# Fitting a nanobody to a strand edge and its neighbouring helix

This site on a bacterial anti-sigma factor antagonist poses a mixed chemical problem. A strand edge offers backbone hydrogen bonds, while the side chains along it and on a nearby helix mingle charges with nonpolar surface.

Target sequence: MKCVRTDRENDLRLQIEGSLDALTARDIRPILDEVVSVKPKLVTVDLQALTSIDSSGVGALVSLFKRVKADGGQVVVVGAHEQPLAVLRVLKLDRILGL

Starting nanobody: AVQLQASGGGFVQPGGSLRLSCAASGFTLSDYSMGWFRQAPGKEREFVSAIDKNAVILYYADSVKGRFTISRDNSKNTVYLQMNSLRAEDTATYYCARYRSKTTPNLNRAENYDVWGQGTQVTVSS

All structures and binding changes here are computed predictions, not measurements. Residues are numbered sequentially along each chain, not by an antibody scheme.

Initially, binder Val56, Leu58 and Tyr60 pair with the backbone of target Cys3 and Arg5, while binder Ile57 and Tyr59 meet the helix. Each mutation is made on the best design so far and compared with it.

## Trial 1

Problem: What does L58I do in the binder's CDR2?

Solution: Predicted binding is stronger, and L58I is kept. The backbone bonds to target Cys3 and Arg5 persist, while side-chain contact shifts from target Val4 to Lys2. Isoleucine may fit better against lysine's hydrocarbon stem.

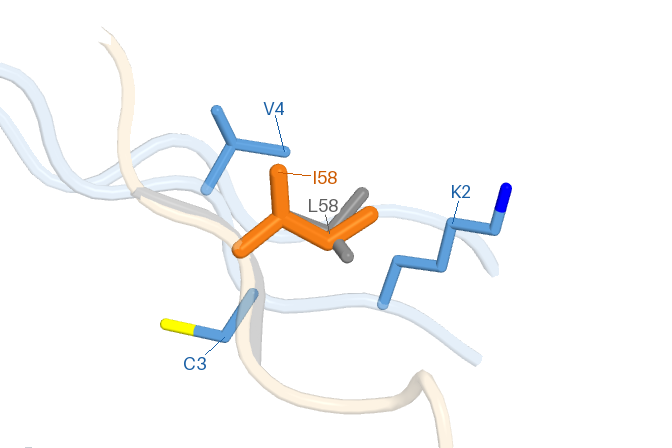
L58I beside target Lys2, Cys3 and Val4, with the old side chain gray, the new one orange and target residues blue. Each close-up shows one of several predicted models, with close polar atoms joined by dashes; the discussion ignores those that don't recur across predictions.

## Trial 2

Problem: How does the neighbouring mutation I57T fare?

Solution: It is expected to hurt. Threonine still touches Ile31 on the target helix, but its smaller, more polar side chain probably covers that nonpolar patch less well.

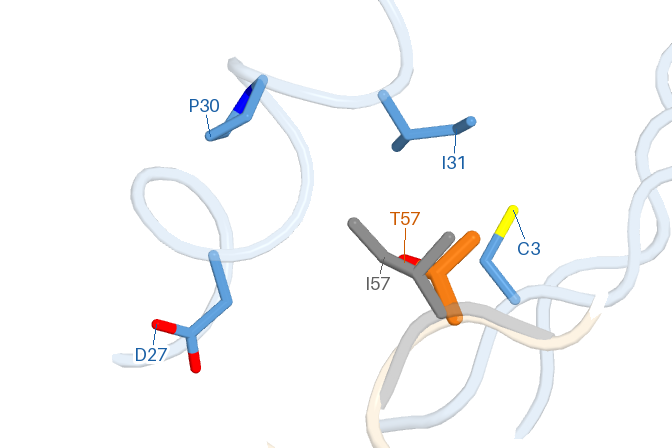
I57T with target Cys3, Asp27, Pro30 and Ile31.

## Trial 3

Problem: V56N puts an amide in CDR2. What follows?

Solution: The variant is a poorer predicted binder. Both residues bond to the backbone of target Cys3, so the contacts offer no explanation. Valine's greater preference for strands may matter.

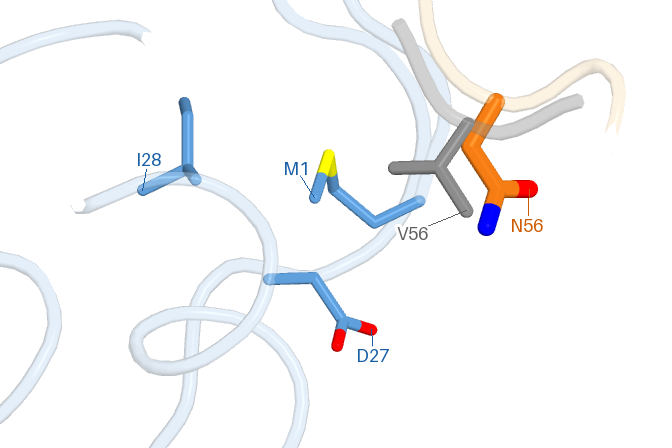
V56N with target Met1, Asp27 and Ile28.

## Trial 4

Problem: What happens when I58D introduces a negative charge?

Solution: Predicted binding is weaker. Aspartate keeps the backbone pairing and exchanges packing against target Lys2 for a salt bridge. An exposed ion pair may not repay the cost of shedding water, and binder Tyr59 also loses contact with target Ile31.

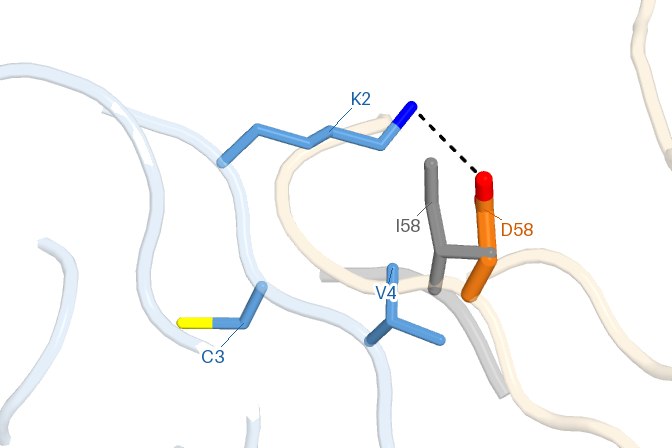
I58D with target Lys2, Cys3 and Val4.

## Trial 5

Problem: What is the effect of I57S?

Solution: Predicted binding is far weaker. Serine still reaches target Ile31, but binder Tyr59 no longer does. The decline from isoleucine through threonine to serine suggests that position 57 needs nonpolar bulk.

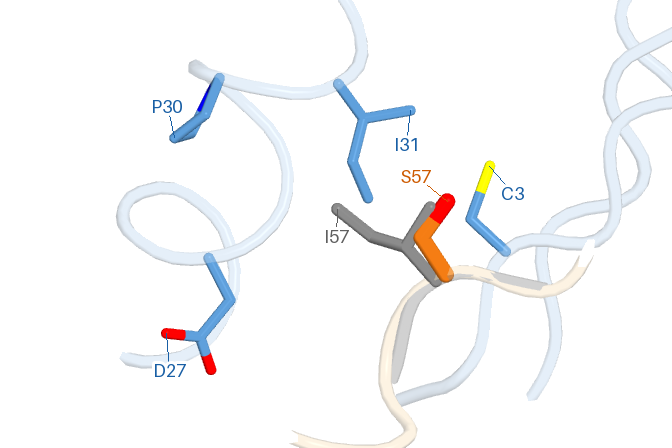
I57S with target Cys3, Asp27, Pro30 and Ile31.

## Trial 6

Problem: Y59D exchanges a CDR2 ring for a carboxylate. How does it fare?

Solution: It is predicted to be very harmful. Tyrosine lies against target Arg5 and Ile31 and hydrogen-bonds to Arg5 and Glu34. The variant cannot be placed reliably, so its contacts are unknown, but aspartate is plausibly too short to span strand and helix.

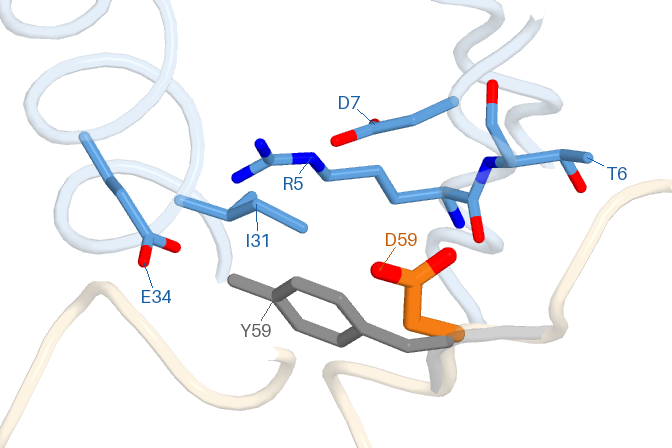
Y59D laid onto the earlier design's pose, with target Arg5, Asp7, Ile31 and Glu34.

## Trial 7

Problem: What does N108Y do in CDR3?

Solution: It gives a poorer predicted binder. Tyrosine hydrogen-bonds to target Asp7, as asparagine does, and adds a bond to its backbone and packing against Arg5 and Asp7. Binder Asn106 loses contact with target Glu34, but the contacts do not clearly explain the result.

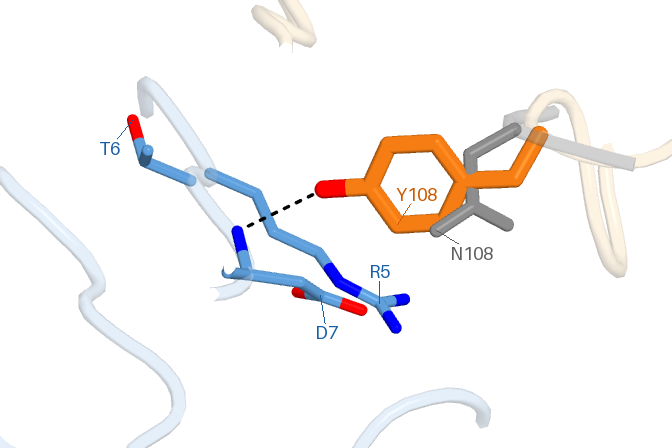
N108Y with target Arg5, Thr6 and Asp7.

## Trial 8

Problem: How does L107H, also in CDR3, compare?

Solution: Predicted binding is far stronger, and L107H is carried forward. Leucine only grazes target Glu34, whereas histidine rests against it and hydrogen-bonds through both backbone and side chain. This polar match probably outweighs the loss of binder Tyr59's bond to the same glutamate.

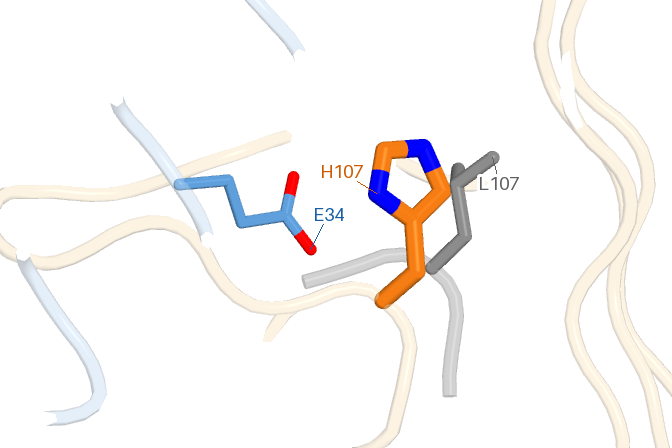
L107H with target Glu34.

## Trial 9

Problem: With His107 in the binder, what does the reversal I58L do?

Solution: Predicted binding is about the same, so Ile58 stays. Leucine keeps the backbone pairing and regains target Val4, while binder Tyr59 recovers contacts with the helix. Ile58 does not touch target Lys2 in this background, which may explain the tie.

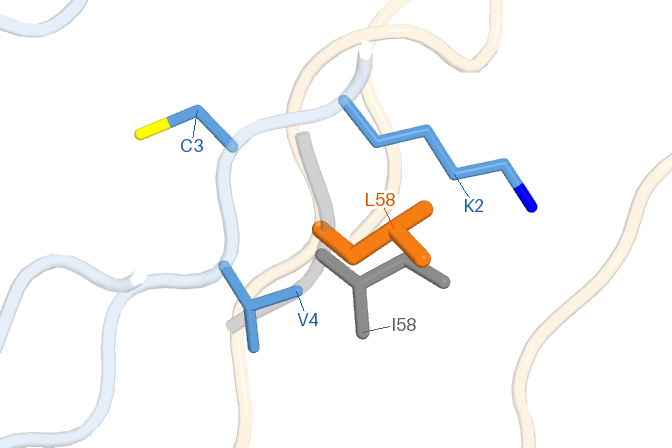
I58L with target Lys2, Cys3 and Val4.

## Trial 10

Problem: What follows from H107A?

Solution: The variant is a far poorer predicted binder. Alanine hardly reaches target Glu34 and makes none of histidine's hydrogen bonds. Binder Tyr59 bonds to that glutamate again, apparently without compensating, which supports a direct role for histidine.

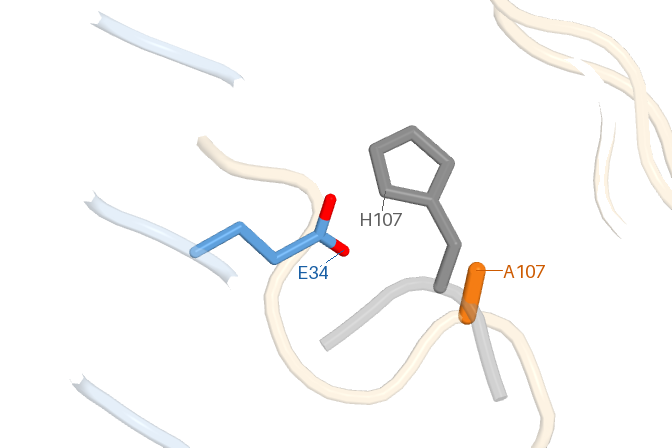
H107A with target Glu34.

## Trial 11

Problem: N108L swaps an amide for a hydrocarbon. What is the result?

Solution: It is expected to help, and N108L joins the best design so far. A hydrogen bond to target Asp7 gives way to packing against Arg5 and Asp7, presumably on their carbon atoms. Binder Tyr59 also regains target Ile31 and its bond to Glu34, so some benefit may be indirect.

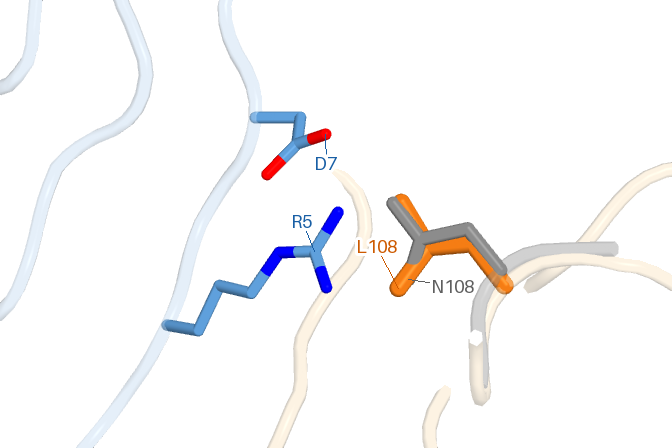
N108L with target Arg5 and Asp7.

## Trial 12

Problem: How does the isomer swap I57L fare?

Solution: It is predicted to be harmless but no better, so Ile57 stays. Leucine extends contact from target Ile31 to Ile28 and Pro30, while binder Tyr59 loses its hold on Glu34. Either isomer seems to supply enough nonpolar bulk.

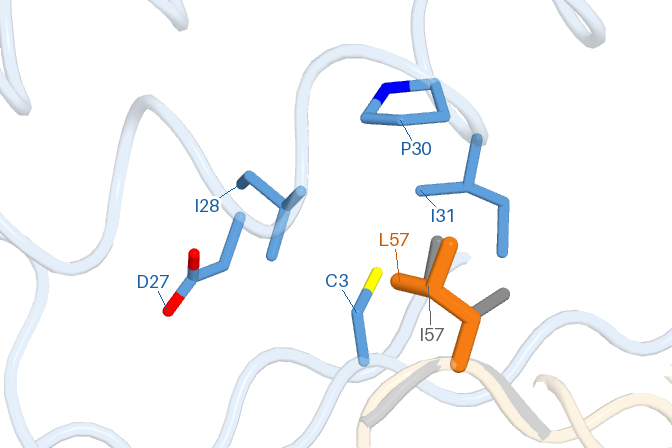
I57L with target Ile28, Pro30 and Ile31.

## Trial 13

Problem: What happens when V56Y adds an aromatic ring?

Solution: Predicted binding weakens. Tyrosine retains the backbone bond to target Cys3 and reaches Asp27, while binder Tyr59 stops packing against Glu34. As with asparagine, the loss of valine's compact, β-branched shape may be responsible.

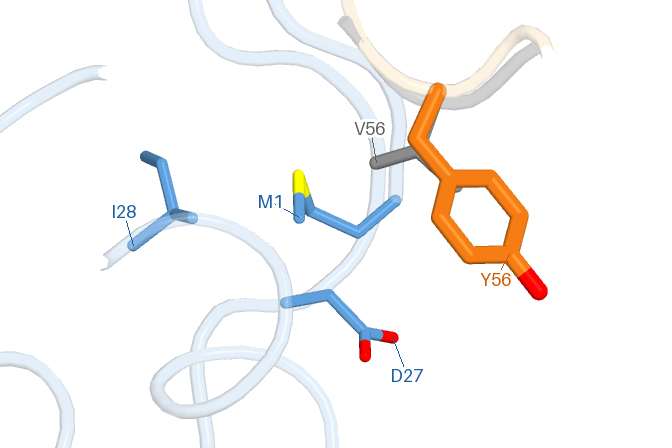
V56Y with target Met1, Asp27 and Ile28.

## Trial 14

Problem: What is the effect of L108Y?

Solution: Predicted binding is essentially unchanged, and Leu108 stays. Tyrosine also lies against target Arg5 and Asp7 and adds hydrogen bonds to their backbones, perhaps offset by binder Tyr59 releasing Glu34. Its poorer showing in trial 7, before His107, suggests that neighbours matter.

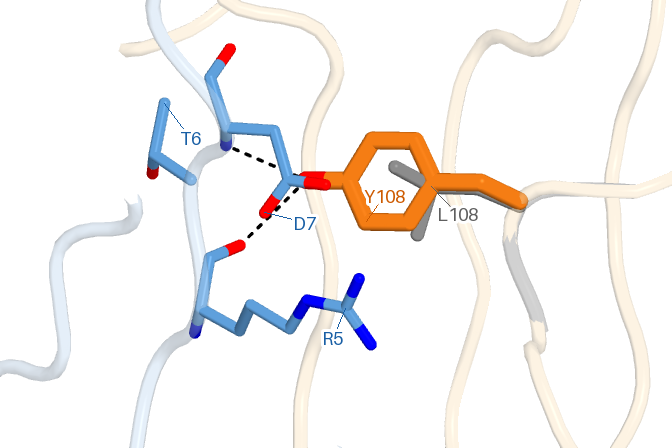
L108Y with target Arg5, Thr6 and Asp7.

## Trial 15

Problem: With both His107 and Leu108 in the binder, what does I58L do?

Solution: Here it is expected to hurt. Contact moves from target Lys2 to Val4, and binder Asp62 loses its salt bridge to target Arg8. Isoleucine outperforms leucine in both backgrounds where it touches Lys2, hinting that this contact is its advantage.

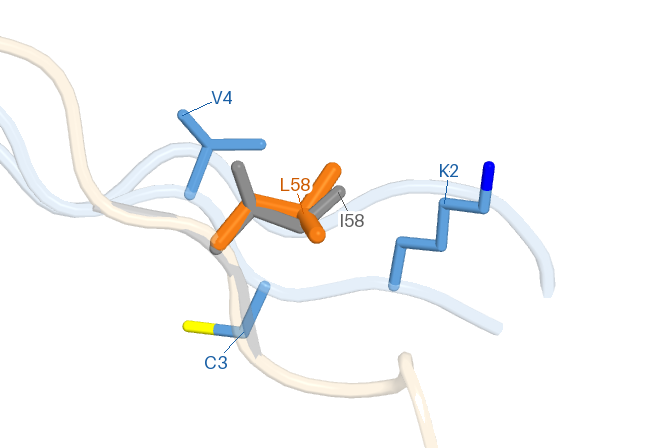
I58L with target Lys2, Cys3 and Val4.

## Trial 16

Problem: How does A55E, which adds a charge to CDR2, compare?

Solution: It is predicted to be neutral and is not kept. Alanine only brushes target Lys2. Glutamate makes a backbone hydrogen bond there but no salt bridge, so its charge seems to add little.

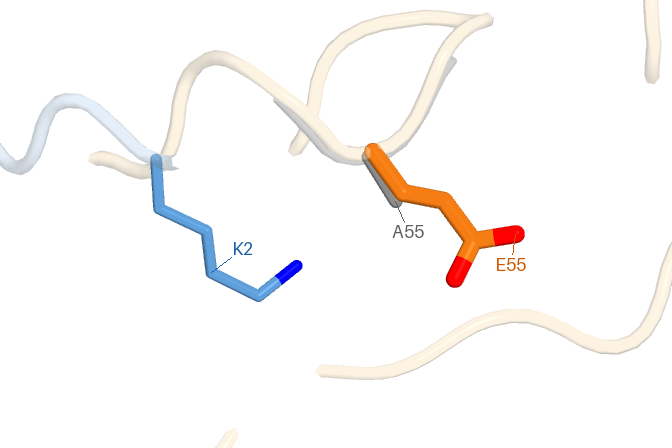
A55E with target Lys2.

## Trial 17

Problem: What does P105N do in CDR3?

Solution: Predicted binding holds steady, and Pro105 stays. Asparagine gives up most of proline's contact with target Glu34, while binder Asn106 gains a hydrogen bond to target Arg5. The changes may cancel, or both may be minor.

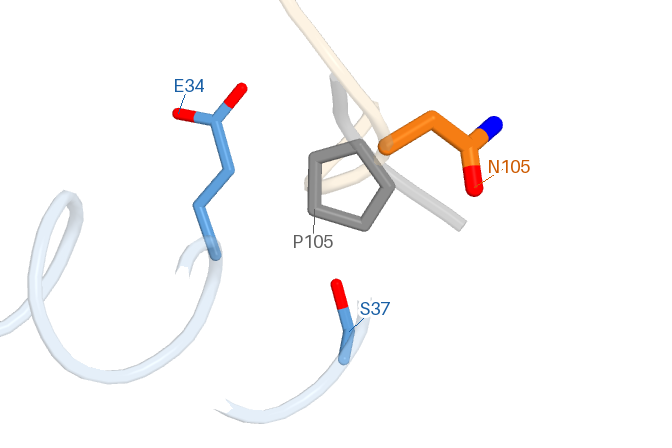
P105N with target Glu34 and Ser37.

## What this target wants from a binder

The best design overall carries L58I+L107H+N108L and is a far better predicted binder than the start, with a confidently modelled interface.

Final sequence: AVQLQASGGGFVQPGGSLRLSCAASGFTLSDYSMGWFRQAPGKEREFVSAIDKNAVIIYYADSVKGRFTISRDNSKNTVYLQMNSLRAEDTATYYCARYRSKTTPNHLRAENYDVWGQGTQVTVSS

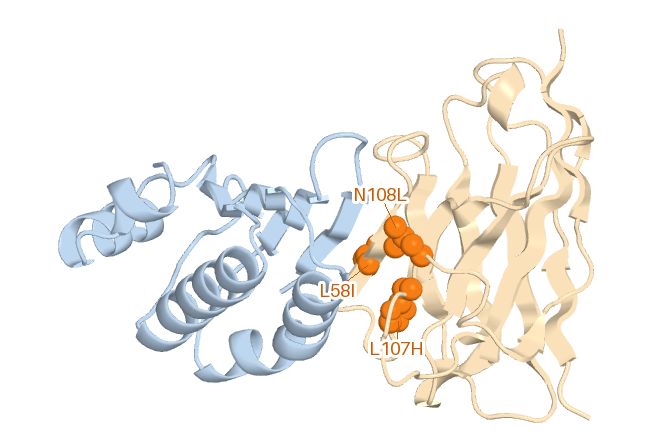
The final complex, with the target pale blue, the binder pale orange and the side chains of L58I+L107H+N108L as orange spheres.

The predictions favor a binder strand whose positions 56, 58 and 60 pair with the backbone of target Cys3 and Arg5, with β-branched valine at 56 and isoleucine at 58. Toward the helix, they favor isoleucine or leucine at 57 against target Ile31, and tyrosine at 59 spanning target Arg5, Ile31 and Glu34.

In CDR3, histidine at 107, hydrogen-bonded to target Glu34, brings the largest predicted gain. Alongside it, leucine or tyrosine at 108 can lie against target Arg5 and Asp7. Binder positions 55 and 105 each tolerate the one mutation tried.

The predictions argue against small polar residues at 57, aspartate at 58 or 59, asparagine or tyrosine at 56, and alanine or leucine at 107. An added salt bridge or hydrogen bond does not ensure stronger predicted binding, so weigh each new contact against what its neighbours lose.